The target is a P-II family nitrogen regulator from Gammaproteobacteria.

Target sequence: MKEIKAFVHRNRVADIVHALRNAGFCSGVCNLSVVDVTGTLQALDSQEQSFSLELGQEVITEVKLELMCADERVGEAVQIIRENGRTGQKAAGWVYVIDIGETYPIDSE

Starting nanobody binder, numbered sequentially along the chain: DVQLQESGGGSVQAGGSLTLSCTASGLIVNNYLMGWYRQAPGKERELIATILFVVYPSYKDSVQGRFIITRDNTGDNTKSTVTLQMNRLKPEDTAVYYCNTEAIFSPETTWGQGTRVTVSS

Predicted complex (target, then binder):
């Protein structure tokens, strides 16, 4: 079992999730997490760029996607995220694959 | 079951604007994705805008910057309204527009009946 972690532009998130869903990812026991993060990816335009008073810097709001993935499907998931996460920029984000040692569902029992 | 009601189509001159609306009703708890597709005469249906939850819109390049998708969930999760604001319309935007809603963890997709948009040169 692997965790896939992706840092992408906000305007790509819905297309990525749509494509993962269409490929049958997360059918069954799965959790897809989406969270806004302050990040240093290059802004798409001036509207995406903001100034963080806490960081004293111009930054963007990126999105982190997280999901668990079966080992045999990791290559497919990474390809979907990379293809749908493109913005036309030279570098538009990152996808990380992390080994999971053990998993324990929190269920009703 | 989820049911969709579309509205707002019509005819407009190039450079004009239209607003499409689509209300999903019924049990929509797991319908995290909503979107707009269009089908021009003689062409295949294409996805043009999608929104995950209410805060993550994505657009096809041909409408980026001109169209705005928004979504509002109202009443105890029994209704969701998605809106497509279409600005600076071109004759190439002439099509039947369909909204849909999709569950993430199920292959079920619900489609609207379609609303026609005609843009005159």
């Amino acid at each position: 079992m692997k965790e896939i972690k992706a840092f992408v532009h906000r305007n790509r998130v819905a297309d990525i999730v749509h494509a993962l869903r269409n490929a049958g990812f997360c059918s069954g026991v799965c959790n897809l997490s989406v969270v806004d993060v302050t990040g240093t990816l290059q802004a798409l335009d001036s509207q995406e760029q903001s100034f963080s008073l806490e960081l004293g810097q111009e930054v963007i709001t990126e999105v982190k996607l997280e999901l668990m993935c079966a080992d045999e499907r990791v290559g497919e998931a990474v390809q979907i995220i990379r293809e749908n996460g493109r913005t036309g920029q030279k570098a538009a984000g990152w996808v990380y694959v992390i080994d999971i040692g053990e998993t324990y569902p929190i269920d009703s029992e | 079951d989820v049911q969709l009601q579309e509205s707002g189509g019509g005819s407009v001159q190039a450079g004009g604007s239209l607003t499409l609306s689509c209300t999903a009703s019924g049990l929509i708890v797991n319908n995290y994705l909503m979107g707009w597709y269009r089908q021009a005469p003689g062409k295949e249906r294409e996805l043009i805008a999608t929104i995950l939850f209410v805060v993550y819109p994505s657009y096809k390049d041909s409408v980026q910057g001109r169209f705005i998708i928004t979504r509002d969930n109202t009443g105890d999760n029994t209704k969701s309204t998605v809106t497509l604001q279409m600005n600076r319309l071109k004759p190439e935007d002439t099509a039947v527009y369909y909204c849909n809603t999709e569950a993430i963890f199920s292959p079920e997709t619900t489609w609207g009946q379609g609303t026609r948009v005609t843009v005159s040169s």

All structures and binding outcomes here come from computational prediction, and none has been measured.

In round 1, the binder variant p.Ile51Trp+p.Val55Leu+p.Pro107Trp is predicted to bind far worse than the starting design, which remains the current lead. Originally, Ile51 and Val55 in CDR2 only graze target Ala14 and Arg10, while the backbone of Pro107 in CDR3 hydrogen-bonds to target Arg21. The variant has no reliable docked model. The bulky tryptophans may be hard to accommodate, but their effects cannot be separated.

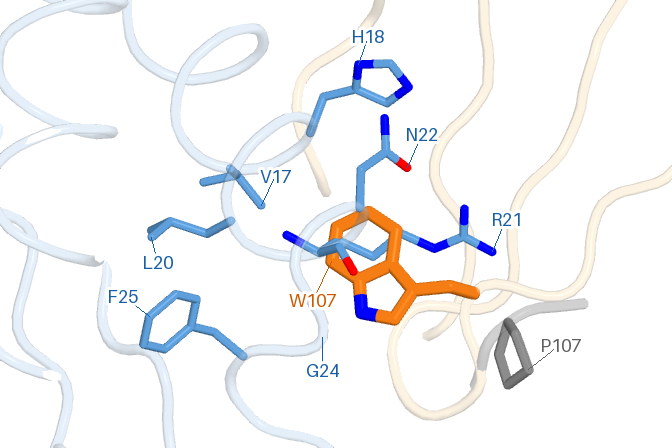
Binder p.Pro107Trp, overlaid on the earlier pose near target His18, Arg21 and Asn22, with the old side chain gray, the new one orange and target residues blue. The close-ups each come from a single predicted structure, whose polar contacts are dashed; the discussion ignores those that don't recur across predictions.

In terms of predicted binding, p.Leu52Phe+p.Tyr59Phe in round 2 is neither a gain nor a loss, and it is not kept. Binder Leu52 packs against target Ala14 and Val17, and phenylalanine extends this to Val13 and Val34. Position 59 stays marginal to target Arg12 and Asp15. The nonpolar patch appears to accept an aromatic ring without evident benefit.

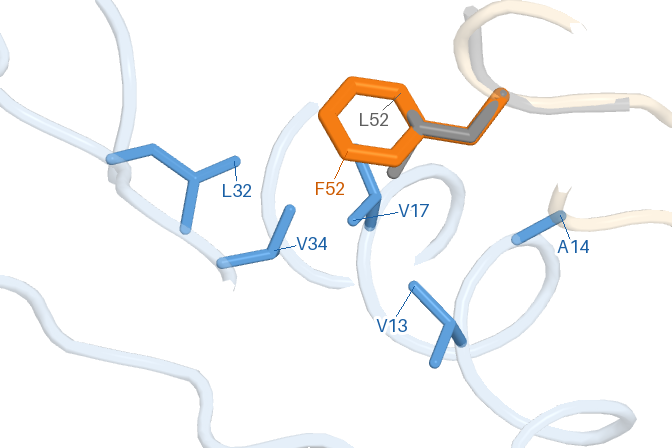
Binder p.Leu52Phe beside target Val13, Ala14, Val17 and Val34.

The computed binding verdict for p.Tyr56Leu+p.Glu102Ser in round 3 is much worsened, so the lead stands. Binder Tyr56 lies against target Arg10, Val13, Val34 and Val63 and both packs against and hydrogen-bonds to Asp36. Binder Glu102 hydrogen-bonds to target His18 and rests against Arg21. Leucine has no hydroxyl and serine has little reach, either of which could explain why no convincing complex emerges.

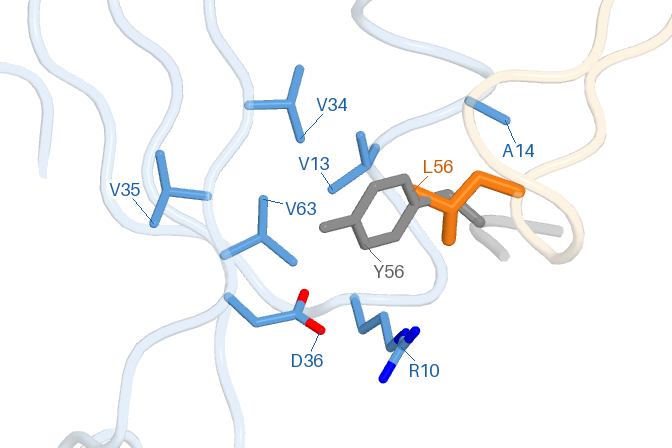
Binder p.Tyr56Leu among target Arg10, Val13, Val34, Asp36 and Val63.

If p.Pro57Thr+p.Pro107Asp is introduced, as in round 4, the expected result is essentially no change, and the lead is retained. Binder position 57 skims target Arg10, Asn11 and Ala14 with either residue. Asp107 preserves the backbone hydrogen bond to target Arg21, suggesting that this contact does not require proline.

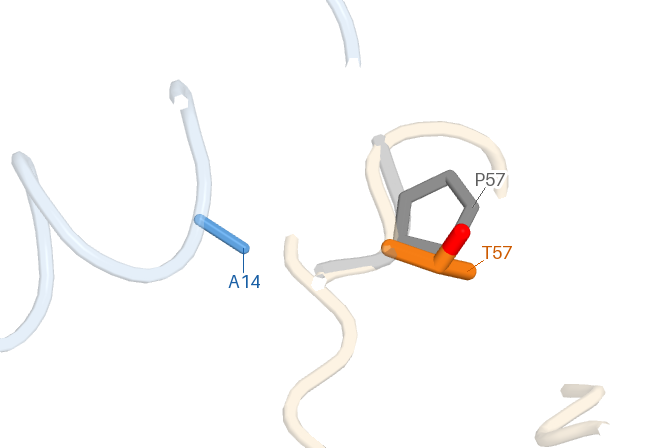
Binder p.Pro57Thr near target Ala14.

The round 5 replacement set, p.Pro57Ala+p.Thr109Ser, is predicted to outperform the current lead and takes its place. Binder Ala57 remains peripheral, and Ser109 gives up the hydrogen bond that threonine made to target Arg21. Elsewhere, binder Phe105 gains packing against target Cys30, while binder Leu33 loses it against Val17. These shifts do not clearly explain the gain.

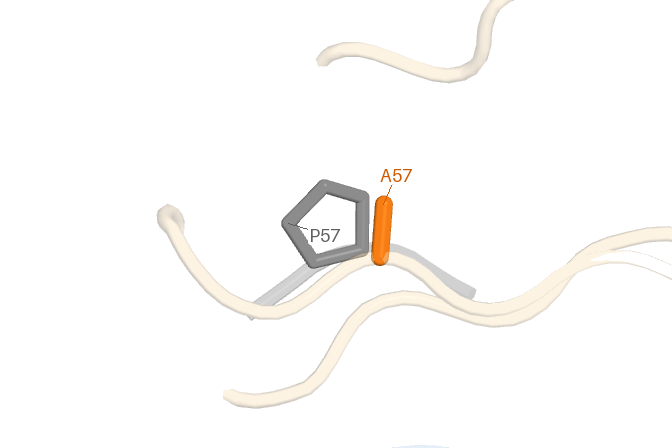
Binder p.Pro57Ala, with no target residue close enough to be drawn.

In round 6, the p.Ser58Ile+p.Ala103Trp variant is predicted to bind far worse and is discarded. Binder Ser58 sits against a target helix, hydrogen-bonding to the backbone of Asn11, Ala14 and Asp15, and the backbone of binder Ala103 bonds to target Arg21. No dependable pose is found for the variant. Isoleucine removes the hydroxyl and adds bulk in close quarters, a plausible cause, although tryptophan may contribute.

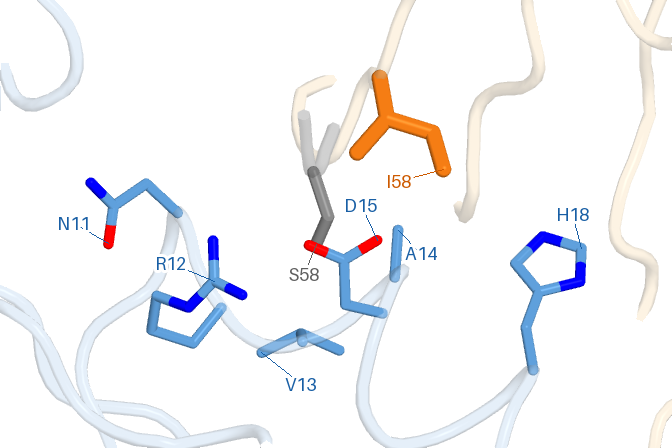
Binder p.Ser58Ile against target Asn11, Ala14 and Asp15.

For modelled binding, p.Ile51Met+p.Tyr56Leu in round 7 is a long step backward from the current lead, which stays. The complex again cannot be placed with confidence. Binder Ile51 only brushes target Ala14, so suspicion falls on losing the Tyr56 ring and its bond to target Asp36, as in round 3. Neither round tests that replacement alone.

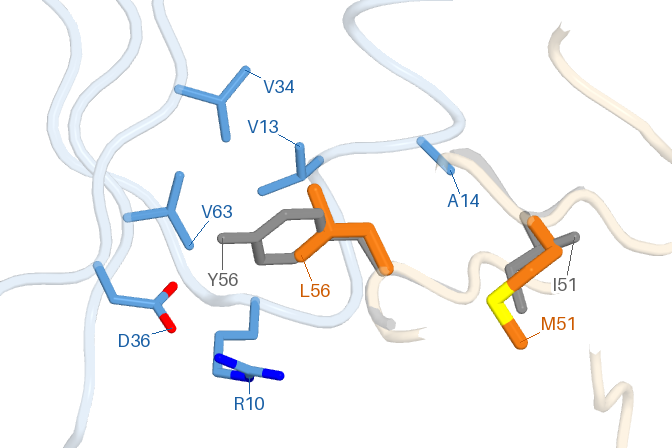
Binder p.Tyr56Leu and p.Ile51Met, overlaid on the earlier pose near target Arg10, Ala14, Val34 and Asp36.

The predicted verdict on p.Leu52Val+p.Ser58Phe in round 8 is sharply weakened binding, and the pair is dropped. No credible pose remains. Valine at binder position 52 may fall short of target Ala14 and Val17, while phenylalanine at 58 cannot reproduce the serine hydroxyl's bonds to the target helix.

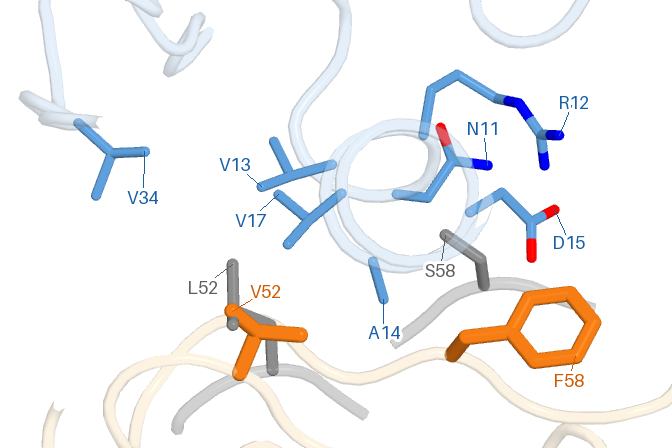
Binder p.Ser58Phe and p.Leu52Val near target Asn11, Ala14, Asp15 and Val17.

Introducing p.Leu52Thr+p.Glu108Gln in round 9 is expected to impair binding severely, leaving the lead unchanged. The variant yields no trustworthy complex. Threonine puts a shorter, polar side chain where binder Leu52 meets nonpolar target Ala14 and Val17. Binder Glu108 bonds to target Arg21 through its backbone, which glutamine could also do, though losing a negative charge near arginine may matter.

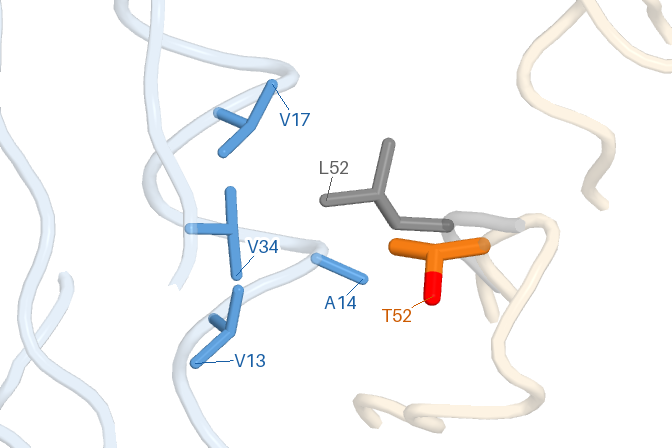
Binder p.Leu52Thr, overlaid on the earlier pose beside target Val13, Ala14, Val17 and Val34.

The round 10 set, p.Tyr56Arg+p.Phe105Ile+p.Pro107Ile, is predicted to underperform the current lead by a wide margin and is rejected. Its docking is unresolved. Arginine at binder position 56 might pair with target Asp36, but it lacks the aromatic ring and brings positive charge toward target Arg10. The ring of binder Phe105, which packs against target Cys26 and Cys30, is also removed, and the backbone bond from Pro107 to target Arg21 may be disturbed.

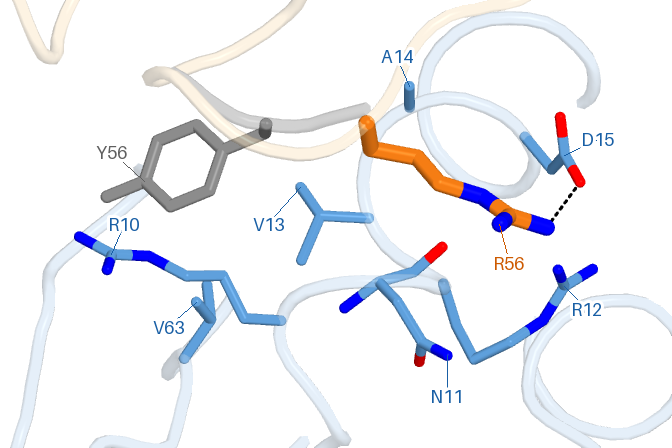
Binder p.Tyr56Arg near target Arg10, Val13, Ala14 and Val63.

In round 11, the p.Thr50Ile+p.Ile104Met variant is predicted to bind better and becomes the current lead. Binder Ile50 keeps threonine's packing against target Ala14 and Asp15 and adds His18, which binder framework residue Leu47 no longer packs against. Met104 reaches beyond target Val17 to Arg21 and Cys26. Both replacements plausibly help by covering more surface with nonpolar side chains, but their shares are unknown.

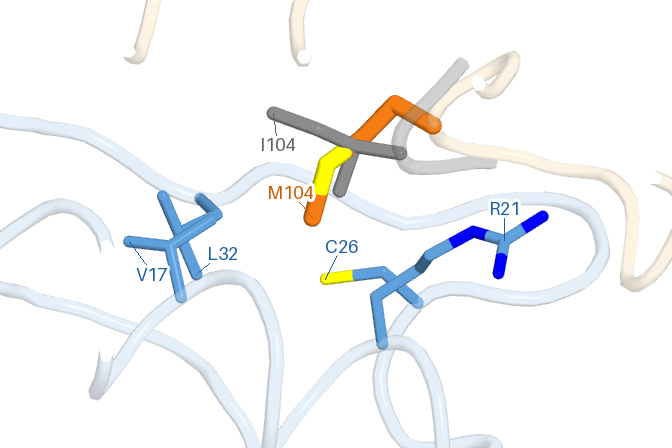
Binder p.Ile104Met among target Val17, Arg21, Cys26 and Leu32.

In predicted binding, p.Leu33Val+p.Glu108Val in round 12 is a major setback and is not carried forward. Binder Leu33 in CDR1 packs against target His18, which the shorter valine scarcely reaches. Position 108 loses its backbone bond to target Arg21, and binder Ser58 loses its bond to the backbone of target Ala14. The interface appears to loosen at several points together.

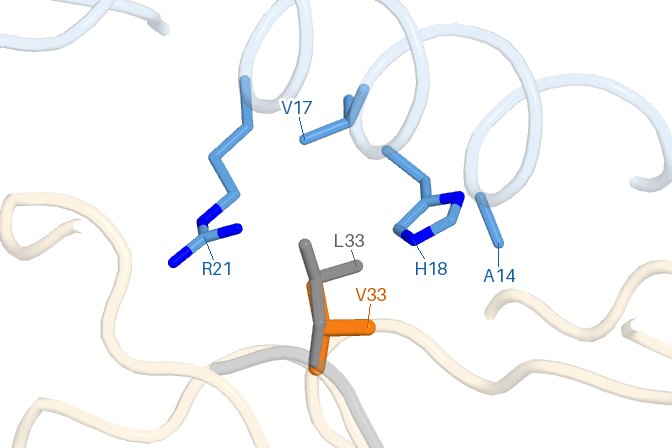
Binder p.Leu33Val near target Val17, His18 and Arg21.

The computed verdict for p.Leu52Trp+p.Tyr59Arg+p.Ala103Trp in round 13 is greatly worsened binding, and the lead holds. Binder Trp52 covers target Val13, Ala14, Val17 and Val34, Arg59 only grazes Arg12, and Trp103 keeps the backbone bond to Arg21. Binder Leu33 and Val55 gain packing against target Val17 and Arg10, respectively, and binder Lys60 forms a salt bridge with target Asp15. The contacts do not account for the loss, and a larger interface evidently need not fare better.

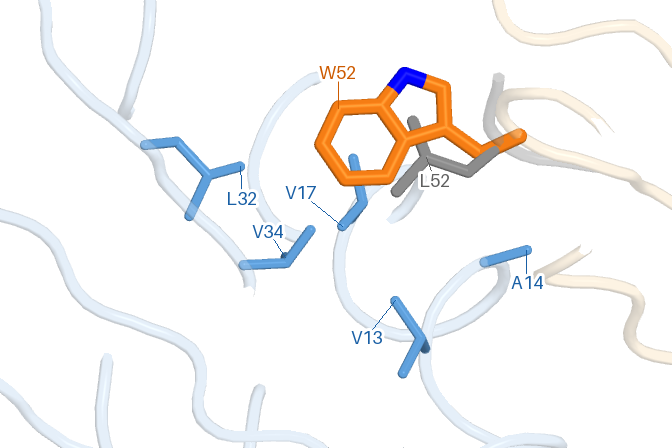
Binder p.Leu52Trp beside target Val13, Ala14, Val17 and Val34.

With p.Val55Gln+p.Ala103Ser+p.Ser109Glu introduced in round 14, binding is expected to improve, and this variant becomes the current lead. Binder positions 55 and 109 still only skim target Arg10 and Arg21, respectively, and Ser103 retains the backbone bond to Arg21. Binder Phe53 regains packing against target Val34, while binder Tyr37 loses its hydrogen bond to target His18. Polar residues may suit these sites near arginines, with Glu109 offering a complementary charge, but no direct contact establishes this.

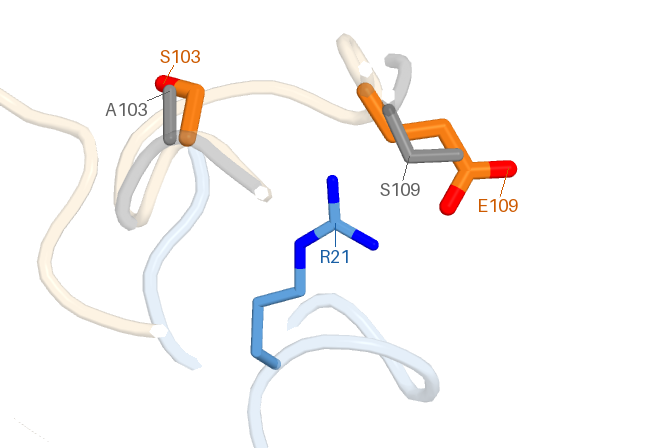
Binder p.Ala103Ser and p.Ser109Glu around target Arg21.

The round 15 set, p.Leu52Gln+p.Phe53Ile, is predicted to fall far short of the current lead and is set aside. No reliable arrangement of the chains is found. Glutamine places a polar amide where binder Leu52 meets target Ala14 and Val17, and isoleucine removes the Phe53 ring from target Val34. Either could disrupt this nonpolar patch.

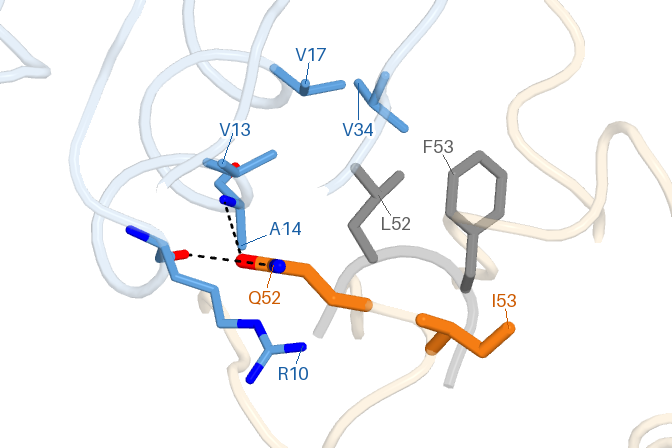
Binder p.Leu52Gln and p.Phe53Ile near target Ala14, Val17 and Val34.

In round 16, the p.Leu33Thr+p.Met104Gln+p.Glu108Arg variant is predicted to bind much more weakly and is not retained. It has no well-defined pose. In the lead, binder Leu33 packs against target Val17 and His18, and Met104 against Val17, Arg21 and Cys26. Both become polar, which probably suits Val17 poorly, while binder Arg108 may repel target Arg21.

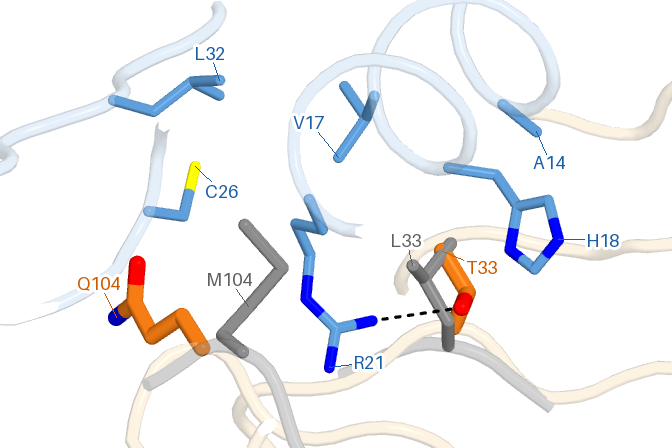
Binder p.Met104Gln and p.Leu33Thr around target Val17, His18, Arg21 and Cys26.

For modelled binding, p.Ile50Thr+p.Ser58Gly+p.Pro107Asp in round 17 is a large step down, so the lead persists. Binder Thr50 keeps target Ala14 but loses His18, and Gly58 forfeits the bonds to the backbone of target Asn11, Ala14 and Asp15. New packing of binder Leu47 against target His18 and a salt bridge from binder Glu109 to target Arg21 do not compensate. Asp107 keeps its backbone bond and was tolerated in round 4, and earlier leads carried Thr50, making the missing serine hydroxyl the likeliest main cause.

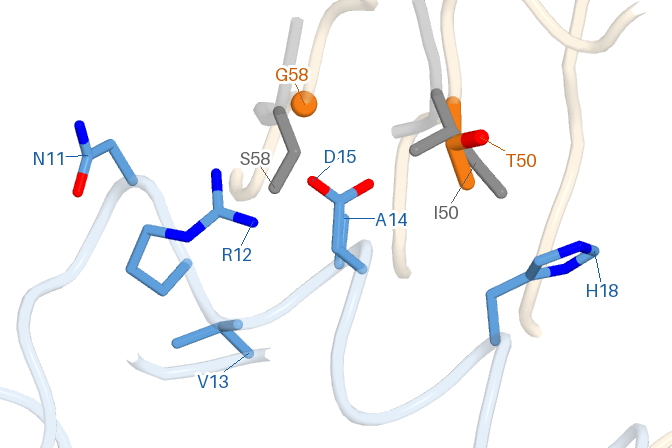
Binder p.Ser58Gly and p.Ile50Thr along target Asn11, Ala14, Asp15 and His18.

The predicted binding verdict for p.Leu52Thr+p.Phe105Met+p.Ser106Lys in round 18 is far poorer, and none is adopted. As in round 9, a variant with binder Thr52 cannot be docked convincingly. Methionine may also disturb the site where binder Phe105 packs against target Cys30 and makes a backbone-to-backbone bond with Gly28. Lysine adds positive charge at binder position 106, whose backbone engages target Arg21 in the lead.

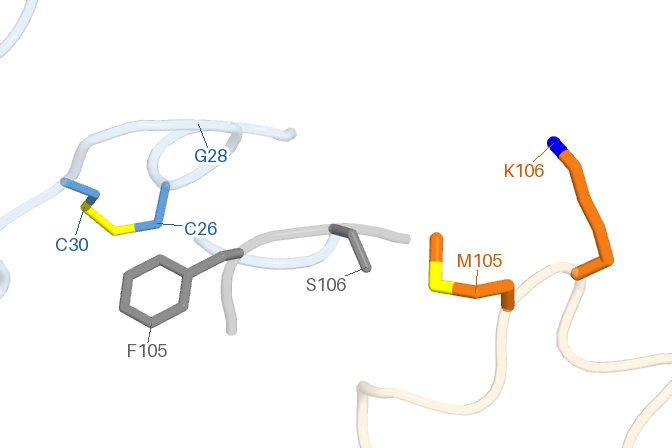
Binder p.Phe105Met and p.Ser106Lys, overlaid on the earlier pose near target Cys26, Gly28 and Cys30.

If p.Leu52Met+p.Gln55Tyr+p.Met104Glu is introduced, as in round 19, strong impairment is expected, and the lead is kept. Binder Met52 holds target Ala14 and Val17 and adds Val34, and Tyr55 gains a backbone bond to Arg10. However, Glu104 abandons target Val17, Arg21 and Cys26 and merely brushes His18 and Asn22. Binder Phe53 also loses target Val34, and Ser58 its bonds to Ala14 and Asp15. A charge at the otherwise nonpolar position 104 is a plausible, though not isolated, cause.

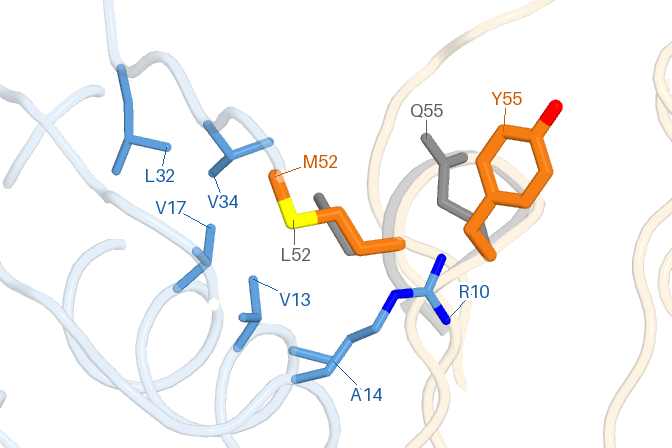
Binder p.Leu52Met and p.Gln55Tyr near target Arg10, Ala14, Val17 and Val34.

The best design overall is the round 14 variant, which differs from the start by p.Thr50Ile+p.Val55Gln+p.Pro57Ala+p.Ala103Ser+p.Ile104Met+p.Thr109Glu. It is predicted to bind far better than the starting nanobody, with moderate confidence in the modelled interface.

Final sequence: DVQLQESGGGSVQAGGSLTLSCTASGLIVNNYLMGWYRQAPGKERELIAIILFVQYASYKDSVQGRFIITRDNTGDNTKSTVTLQMNRLKPEDTAVYYCNTESMFSPEETWGQGTRVTVSS

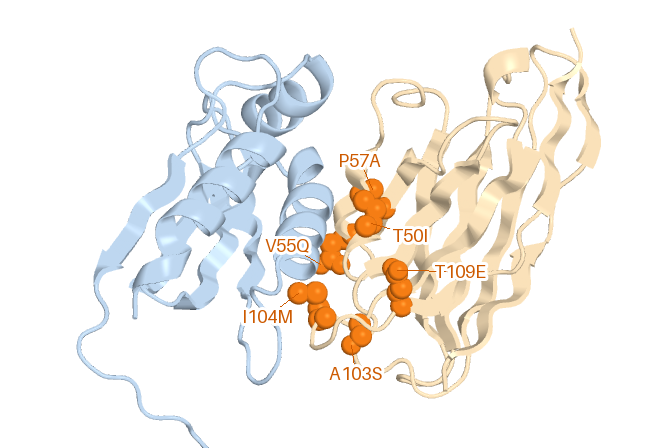
The final complex, with the target pale blue, the binder pale orange and side chains that differ from the start as orange spheres.

The predictions favor a binder that covers the target's helical face at Ala14, Val17 and His18 with medium to large nonpolar side chains, here Leu33, Ile50, Leu52 and Met104. Phenylalanine also appears acceptable at 52. Aromatic rings flank this core, with binder Phe53 on target Val34, Phe105 on target Cys30, and Tyr56 spanning target Arg10, Val13, Val34 and Val63 while hydrogen-bonding to Asp36. Binder position 58 appears to need the small size and hydroxyl of serine to engage the target's helix backbone.

Target Arg21 is the polar focus, held by the backbone of binder residues 103 and 106 to 108 and by a salt bridge from Glu102, which also hydrogen-bonds to target His18. Peripheral binder positions 55, 57 and 109 tolerate change. With the caveat that every replacement was tested alongside others, the models argue against shortening the nonpolar core residues or making them polar, replacing Tyr56 or Ser58, placing tryptophan at 103, and removing negative or adding positive charge near target Arg21.